The target is a ribosomal subunit interface protein from an unclassified Vibrio, possibly just one domain of it.

Target sequence: MKITSKNIEITPSMVELIEEKVAHINHYFPYVESSTCHIVYHASYGEFDVDLNVHVEQQSFFVKHSSISFHSAVIESFHALEHKLEKNKTKHSIKHQNHHVHTDTDTDTDTDTDTDTDTDTE

The binder is an antibody Fv, numbered sequentially along each chain.

Starting sequences: VH: QVHLEESGGGLVKPGGSLRLSCVASGFIILDQGMSWIRQAPGKGLEWLSYIQFGVKEPSNADSMKGRFTISRDNARSSLYLQVHSLRVEDTAVYYCARDMDPYSPDGGVLAHWGQGTLVTVSS VL: QSALTQPPSASGTPGQRVTISCSGSSSNIGKRGAHWYQQLPGTAPKLLIYSDNKRPSGVPDRFSGSRSGTSASLAISGLRSEDEADYYCAAFGDGDTPYVFGTGTKVTVL

Backbone model:
């Protein structure tokens, strides 16, 4: 996962926590082709924004959560992402697509979404 | 293995300025929440400033920080406190401290403290 | 921002139980809980209790903490002469006041 930030430098502990959550996503959703995480720190009110954008097959999923706790912002964002991925997996119905479904992920499924409801790629 | 060592204290006249240093070892200082705390002789603990993990130089915006400016240099494993316009009431032992787990919802615990450095402000 | 309120002193004889109260608000103790520090004479503070009732490694189990709403309590069971120290509660606040200390309690062993 690419990790970028604004108003805060990316620390080893940030990377460790985010990569742990990415590993969980990759275990349950092995079709994830690319993923980005953007962290913004708002010093004036002490909040972290954690924005996730994930590309799976022909679709992109975007979530954004904010908290005064970095851990909570990360956890809530990854929970929301997992919820969206579960919803998409159920909508497509077949769990058996795991066997060599990798060939189906050759499709460029970049979507121009960056909202929580219907997402587009930037 | 975690160690914090303050320095830069001493005798200074009112109106002067001082830069306190805290050298850290056993951890990556950028990765932690860090604080400066002081204690005037015979008095309680007073929190002076906090620097969030991943922040090298907090925003300059602030009347909120008053006469104290906190910063860190990750390459030198050091935390700094710049104190301006010193007054007699600024006479205290100054401590640096490390947040136990600044990334957790239960963060804000000062688990590791230095030995302190004495600042005496006297004419 | 306001300091957390503690009694200025407490005392007991060896073997007794001593308790120290700490009063805060819904924006600090009530929201994030309380922590306790011990300061022996002439030394730096040391973390004693965190997150209301958790002990770091090396702190004896005769030290215990609790919280009810916006108030916290430290208890020292089996009081010993080496427990004679100043004790401070602390809490994170919300937003612009991330950390506040209590006024401090001097424990005297009689």
């Amino acid at each position: 996962m690419k990790i970028t930030s604004k108003n805060i430098e990316i620390t080893p502990s940030m990377v460790e926590l985010i990569e742990e959550k990415v590993a969980h996503i990759n275990h349950y959703f092995p079709y994830v082709e690319s993923s980005t995480c953007h962290i913004v720190y708002h010093a004036s009110y002490g909040e972290f924004d954690v924005d996730l954008n994930v590309h799976v097959e022909q679709q992109s999923f975007f979530v954004k959560h904010s908290s005064i706790s970095f851990h909570s912002a990360v956890i809530e964002s990854f929970h929301a992402l997992e919820h969206k991925l579960e919803k998409n997996k159920t909508k497509h119905s077949i769990k058996h697509q795991n066997h060599h479904v990798h060939t189906d992920t050759d499709t460029d499924t970049d979507t121009d979404t960056d909202t929580d409801t219907d997402t587009d790629t930037e | 293995q975690v160690h914090l060592e303050e320095s830069g204290g001493g005798l200074v006249k009112p109106g002067g300025s001082l830069r306190l240093s805290c050298v850290a070892s056993g951890f990556i200082i950028l990765d932690q929440g860090m604080s400066w705390i002081r204690q005037a002789p015979g008095k309680g603990l007073e929190w002076l400033s906090y620097i969030q993990f991943g922040v090298k130089e907090p925003s300059n915006a602030d009347s909120m920080k008053g006469r104290f400016t906190i910063s860190r240099d990750n390459a030198r494993s050091s935390l700094y406190l710049q104190v301006h316009s010193l007054r007699v009431e600024d006479t205290a032992v100054y401590y640096c401290a490390r947040d136990m787990d600044p990334y957790s919802p239960d963060g804000g615990v000062l688990a590791h403290w230095g030995q302190g450095t004495l600042v005496t402000v006297s004419s | 921002q306001s300091a957390l309120t503690q009694p200025p002193s407490a005392s007991g004889t060896p073997g007794q139980r001593v308790t120290i109260s700490c009063s805060g608000s819904s924006s600090n103790i009530g929201k994030r809980g309380a922590h306790w520090y011990q300061q022996l004479p002439g030394t730096a503070p040391k973390l004693l209790i965190y997150s209301d009732n958790k002990r770091p490694s090396g702190v004896p189990d005769r030290f215990s903490g609790s919280r009810s709403g916006t108030s916290a309590s430290l208890a020292i069971s089996g009081l010993r002469s080496e427990d004679e120290a100043d004790y401070y509660c602390a809490a994170f606040g919300d937003g612009d006041t991330p950390y506040v200390f209590g006024t401090g309690t001097k424990v005297t062993v009689l």

The site spans the target's N7–L17, Y41–F48 and I68–S72 regions, a mix of helix, strand and loop. All structures and binding effects here are computed, not measured. Each mutant is compared with the parent, the best design so far.

## Mutant 1

What does heavy-chain F53M + G54K + S104I do?

Predicted binding is greatly reduced. In the parent's CDR-H2, F53 nestles among the target's hydrophobic I8, M14, F48 and F70, while G54 forms a backbone hydrogen bond with target E9. Lysine may crowd that close approach, but the mutant has no reliable modelled complex.

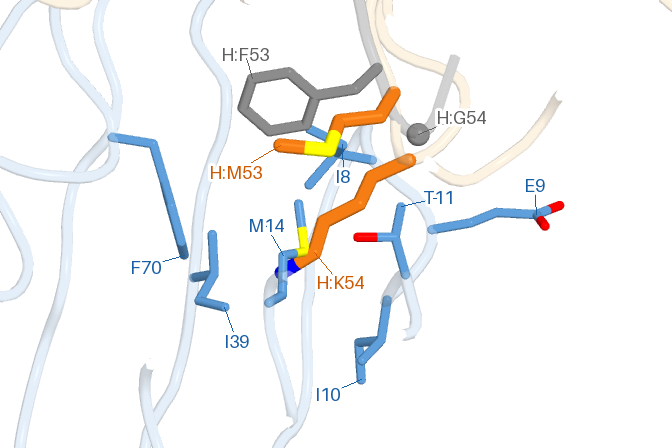
Heavy-chain F53M + G54K overlaid on the parent's pose near target I8, E9 and M14, with old side chains gray, new ones orange and target residues blue. These views use one predicted model apiece and draw its polar contacts as dashes; the text follows the consensus of the predictions, so the two can differ.

## Mutant 2

How does heavy-chain F53E + K56R + Y103T fare?

It is a poorer predicted binder, and its placement is uncertain. Glutamate brings charge to a hydrophobic patch, arginine reshapes the salt-bridge partner of target E9, and threonine removes the CDR-H3 ring lying against target S13 and F70. Any could contribute.

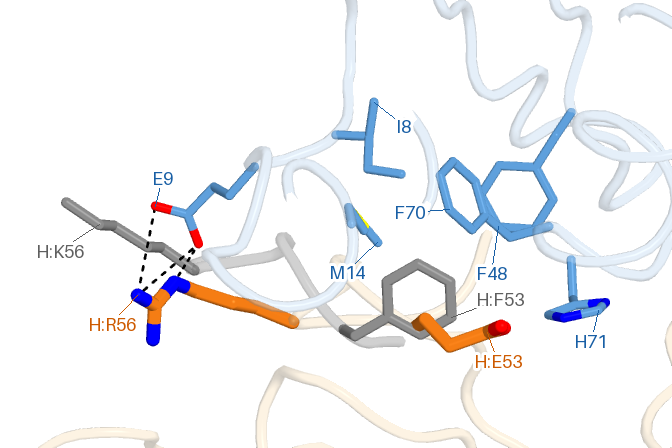
Heavy-chain F53E + K56R near target E9, M14 and F48.

## Mutant 3

What follows from heavy-chain F53Y + G54D + S104I?

Predicted binding falls sharply, and no dependable pose emerges. Tyrosine adds a hydroxyl among nonpolar neighbours, and aspartate may repel target E9.

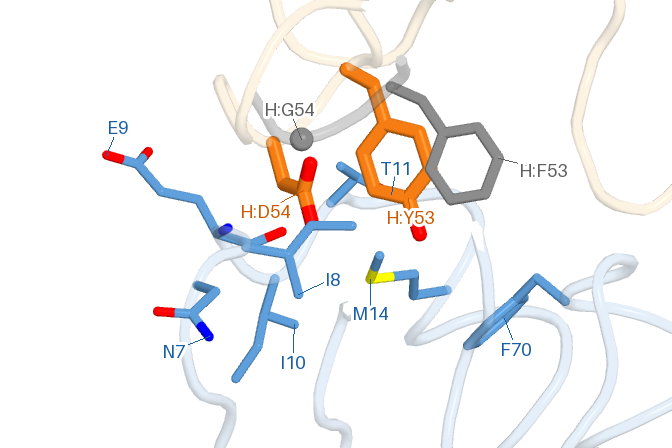
Heavy-chain F53Y + G54D overlaid on the parent's pose near target I8, E9 and F70.

## Mutant 4

What about heavy-chain F53Y + K56A + S104G?

This is a much poorer predicted binder, with no trustworthy pose. Alanine cannot form the salt bridge to target E9, and glycine may loosen CDR-H3.

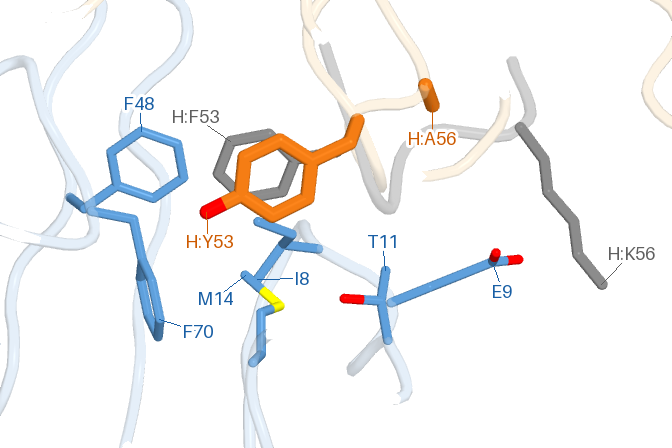
Heavy-chain F53Y + K56A near target E9, F48 and F70.

## Mutant 5

How do heavy-chain F53L + V55A and light-chain D94P perform together?

They are predicted to impair binding severely, leaving the pose unresolved. Leucine stays hydrophobic, but alanine shortens the side chain resting on target Y41. Proline might distort CDR-L3, although light-chain D94 has no lasting target contact.

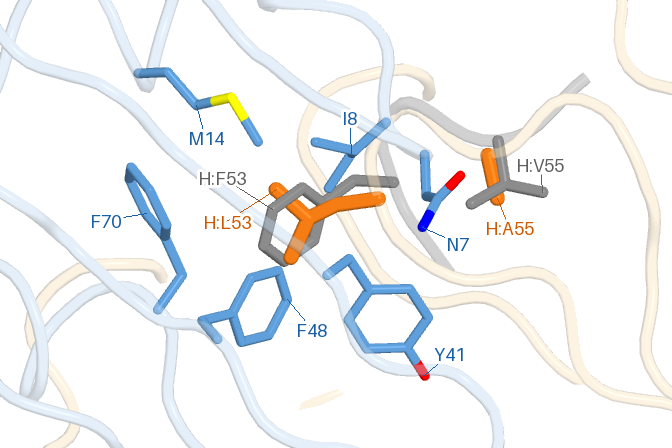
Heavy-chain F53L + V55A near target M14, Y41 and F48.

## Mutant 6

What is the effect of heavy-chain F53V + P105N?

Predicted binding is reduced, with uncertain placement. Valine may be too short for the hydrophobic patch. Heavy-chain P105 only grazes target S69, H71 and S72, but its ring may brace the loop.

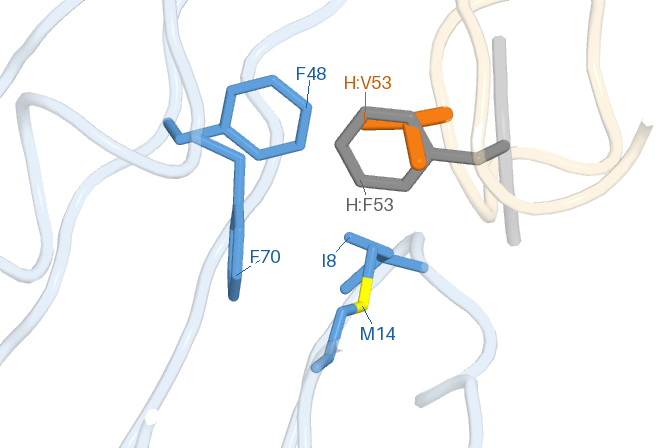
Heavy-chain F53V near target I8, M14, F48 and F70.

## Mutant 7

Where does heavy-chain I28L + D31V + S104Y lead?

Predicted binding is far weaker, and no reliable pose forms. In CDR-H1, D31 hydrogen-bonds to target T11 and S13, which valine's side chain cannot do. The other two positions only brush the target.

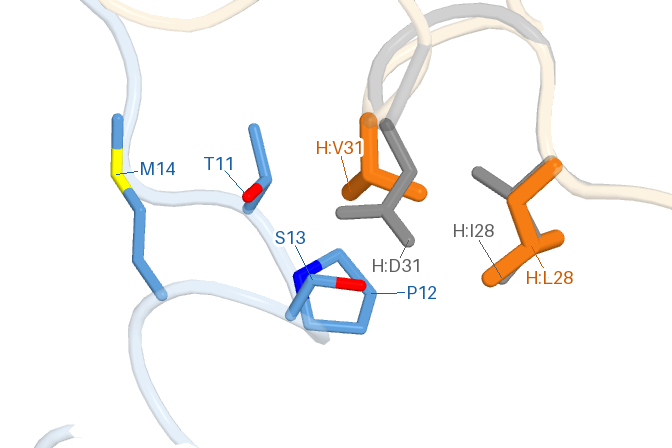
Heavy-chain I28L + D31V overlaid on the parent's pose near target T11, P12 and S13.

## Mutant 8

What comes of heavy-chain F53L + S104N with light-chain R32Q?

The result is a much poorer predicted binder without a settled pose. Light-chain R32, in CDR-L1, leans on target I68, and the shorter glutamine might lose that support.

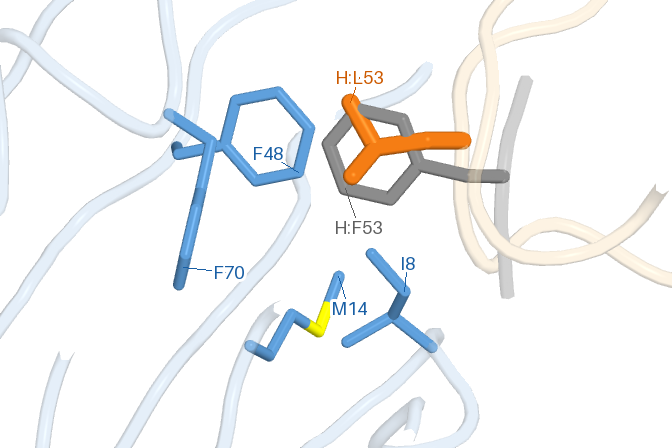
Heavy-chain F53L near target I8, M14, F48 and F70.

## Mutant 9

How does heavy-chain D31E + F53W + P105F compare?

Predicted binding drops steeply, and the pose is undetermined. Glutamate keeps the charge beside target T11 and S13, while the two bulkier aromatic side chains may crowd the interface.

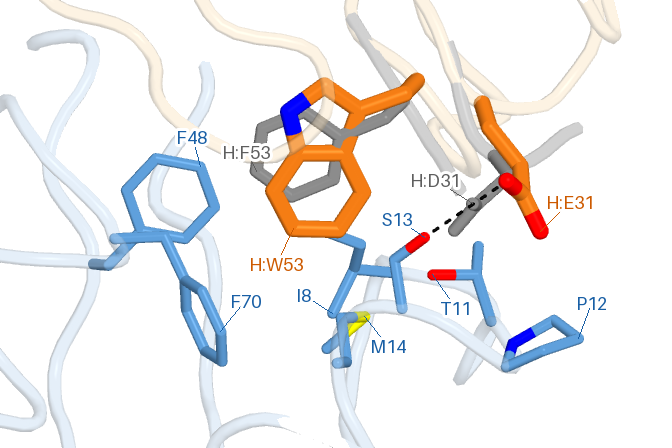
Heavy-chain D31E + F53W near target T11, S13 and F48.

## Mutant 10

What does heavy-chain D31E + Y103L + G107V do?

Predicted binding is improved, and this becomes the parent. Heavy-chain L103 trades tyrosine's hydrogen bonds to target T11 and H71, and its F70 contact, for packing against S13 and L17. Heavy-chain V107 reaches target I68 and S69, where glycine had no steady contact, and light-chain F92 also meets I68. The new nonpolar packing may outweigh the lost hydrogen bonds, including those of heavy-chain D31.

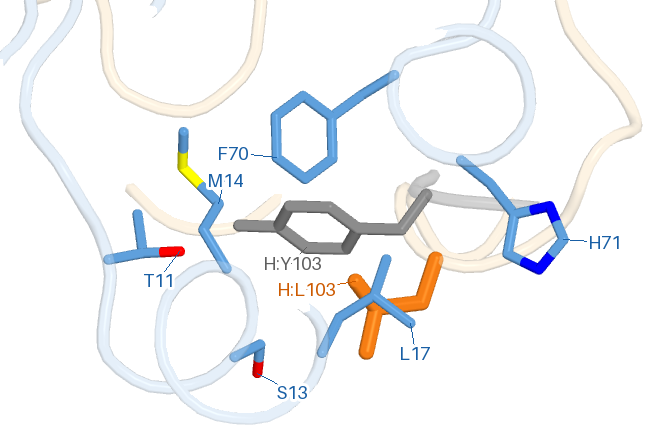
Heavy-chain Y103L near target S13, L17, F70 and H71.

## Mutant 11

What about heavy-chain G54N + L103T?

It is predicted to impair binding greatly and yields no reliable pose. Threonine offers target L17 less nonpolar surface, and the backbone pairing with target E9 may need glycine's compactness.

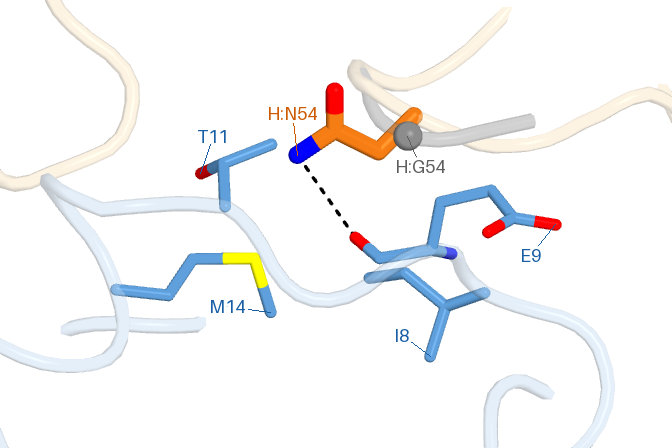
Heavy-chain G54N near target I8, E9 and T11.

## Mutant 12

How does light-chain D52N + T97N fare?

It is a better predicted binder and is carried forward. Neither position, in CDR-L2 and CDR-L3 respectively, touches the target steadily before or after, so contacts do not explain the gain. Removing a negative charge might suit this acidic target.

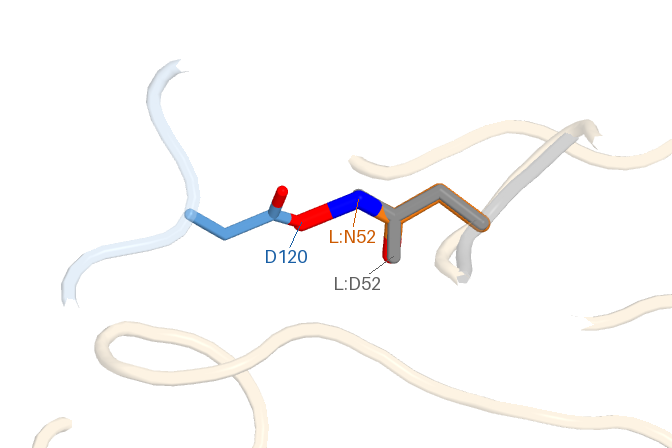
Light-chain D52N near target D120, with the earlier binder overlaid on the new pose.

## Mutant 13

What follows from heavy-chain D106G + V107A?

Predicted binding is greatly reduced, with no dependable pose. Alanine probably gives up valine's packing on target I68 and S69. Heavy-chain D106 has no lasting contact, but glycine could make the loop floppier.

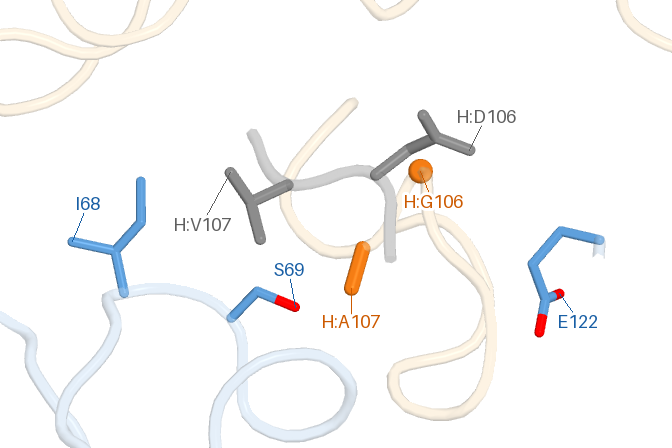
Heavy-chain D106G + V107A near target I68, S69 and E122.

## Mutant 14

What is the effect of heavy-chain Q32F + F53L + D106E?

These mutations are predicted to improve binding, giving a new parent. Heavy-chain L53 loses target I8 but keeps M14, F48 and F70. Heavy-chain L30 packs against target E9 and T11, and heavy-chain E31 gains a hydrogen bond to S13. Positions 32 and 106 make no steady contact and may act through loop shape. F53L also appears in mutants 5 and 8, so its context seems to matter.

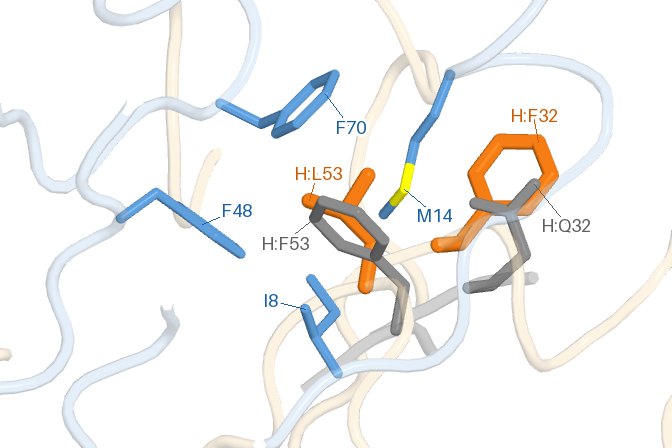
Heavy-chain Q32F + F53L near target I8, M14, F48 and F70.

## Mutant 15

How does heavy-chain E31D + L53F + E106D compare?

Predicted binding is reduced. Phenylalanine regains target I8, but aspartate 31 only skims T11 and P12, without the S13 hydrogen bond. Heavy-chain Q52 loses hydrogen bonds to the backbone of target G46 and I68, and heavy-chain P102 leaves S13. These losses may outweigh the restored packing.

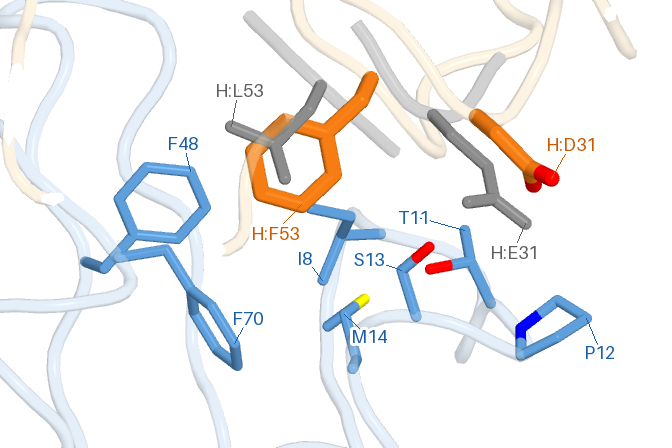
Heavy-chain E31D + L53F near target I8, T11 and S13.

## Mutant 16

Where does heavy-chain L30G + E31D + K56P lead?

This is a far poorer predicted binder. Aspartate hydrogen-bonds to target S13, but glycine and proline give up their packing on target E9, and the salt bridge disappears, plausibly the main cost. Heavy-chain V55 gains target I8, while heavy-chain Q52 and L53 lose G46 and F70, respectively.

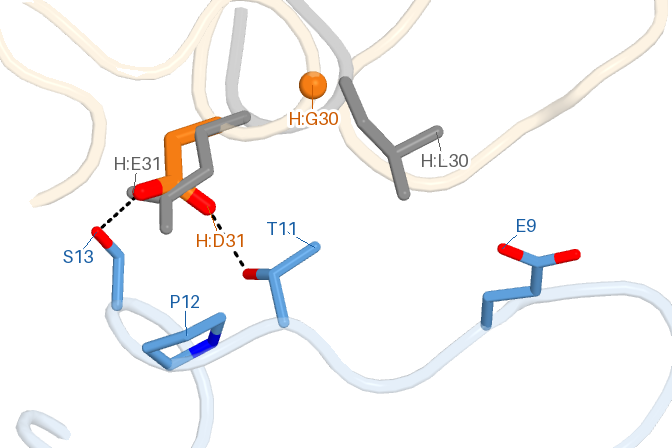
Heavy-chain L30G + E31D near target E9, T11 and S13.

## Mutant 17

What comes of heavy-chain E31D + S104T with light-chain P98A?

Predicted binding is improved, and the mutations are kept. Heavy-chain D31 now hydrogen-bonds to target T11 and to both the side chain and backbone of S13. This may offset the loss, again, of the contacts with target G46 and F70. Heavy-chain T104 still just brushes target S69 and H71, and light-chain position 98 has no steady contact. Given mutants 15 and 16, E31D alone cannot be credited.

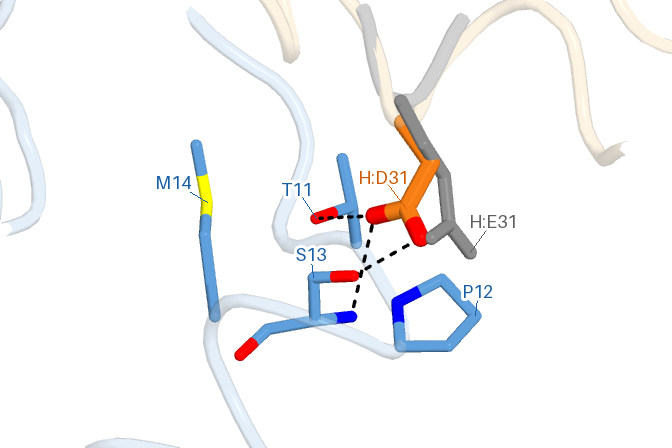
Heavy-chain E31D near target T11, P12 and S13.

## What the target wants

Mutant 17 is the best design, a far better predicted binder than the start, with a confidently modelled interface. It carries heavy-chain Q32F + F53L + Y103L + S104T + G107V and light-chain D52N + T97N + P98A.

Final sequences: VH: QVHLEESGGGLVKPGGSLRLSCVASGFIILDFGMSWIRQAPGKGLEWLSYIQLGVKEPSNADSMKGRFTISRDNARSSLYLQVHSLRVEDTAVYYCARDMDPLTPEVGVLAHWGQGTLVTVSS VL: QSALTQPPSASGTPGQRVTISCSGSSSNIGKRGAHWYQQLPGTAPKLLIYSNNKRPSGVPDRFSGSRSGTSASLAISGLRSEDEADYYCAAFGDGDNAYVFGTGTKVTVL

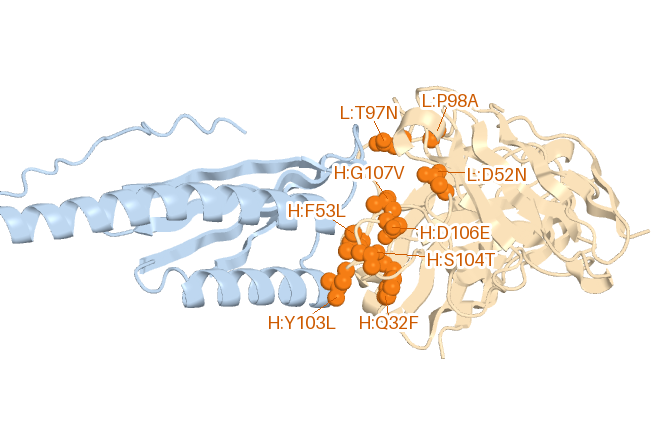
The final complex, with the target pale blue, the binder pale orange and side chains that differ from the start as orange spheres.

The predictions favor hydrophobic side chains at heavy-chain 53 (leucine or phenylalanine against target M14 and F48), 103 (leucine against S13, E16 and L17) and 107 (valine against I68 and S69). They also favor an acidic residue at heavy-chain 31 for target T11 and S13, and heavy-chain L30, G54 and K56 around target E9. Heavy-chain Q52, V55 and P105 and light-chain R32 support the rest of the interface.

Although every mutant combines mutations, the predictions argue against adding a side chain at heavy-chain 54, removing the charge at 31 or 56, putting a polar residue at 53, or using threonine at 103 or alanine at 107.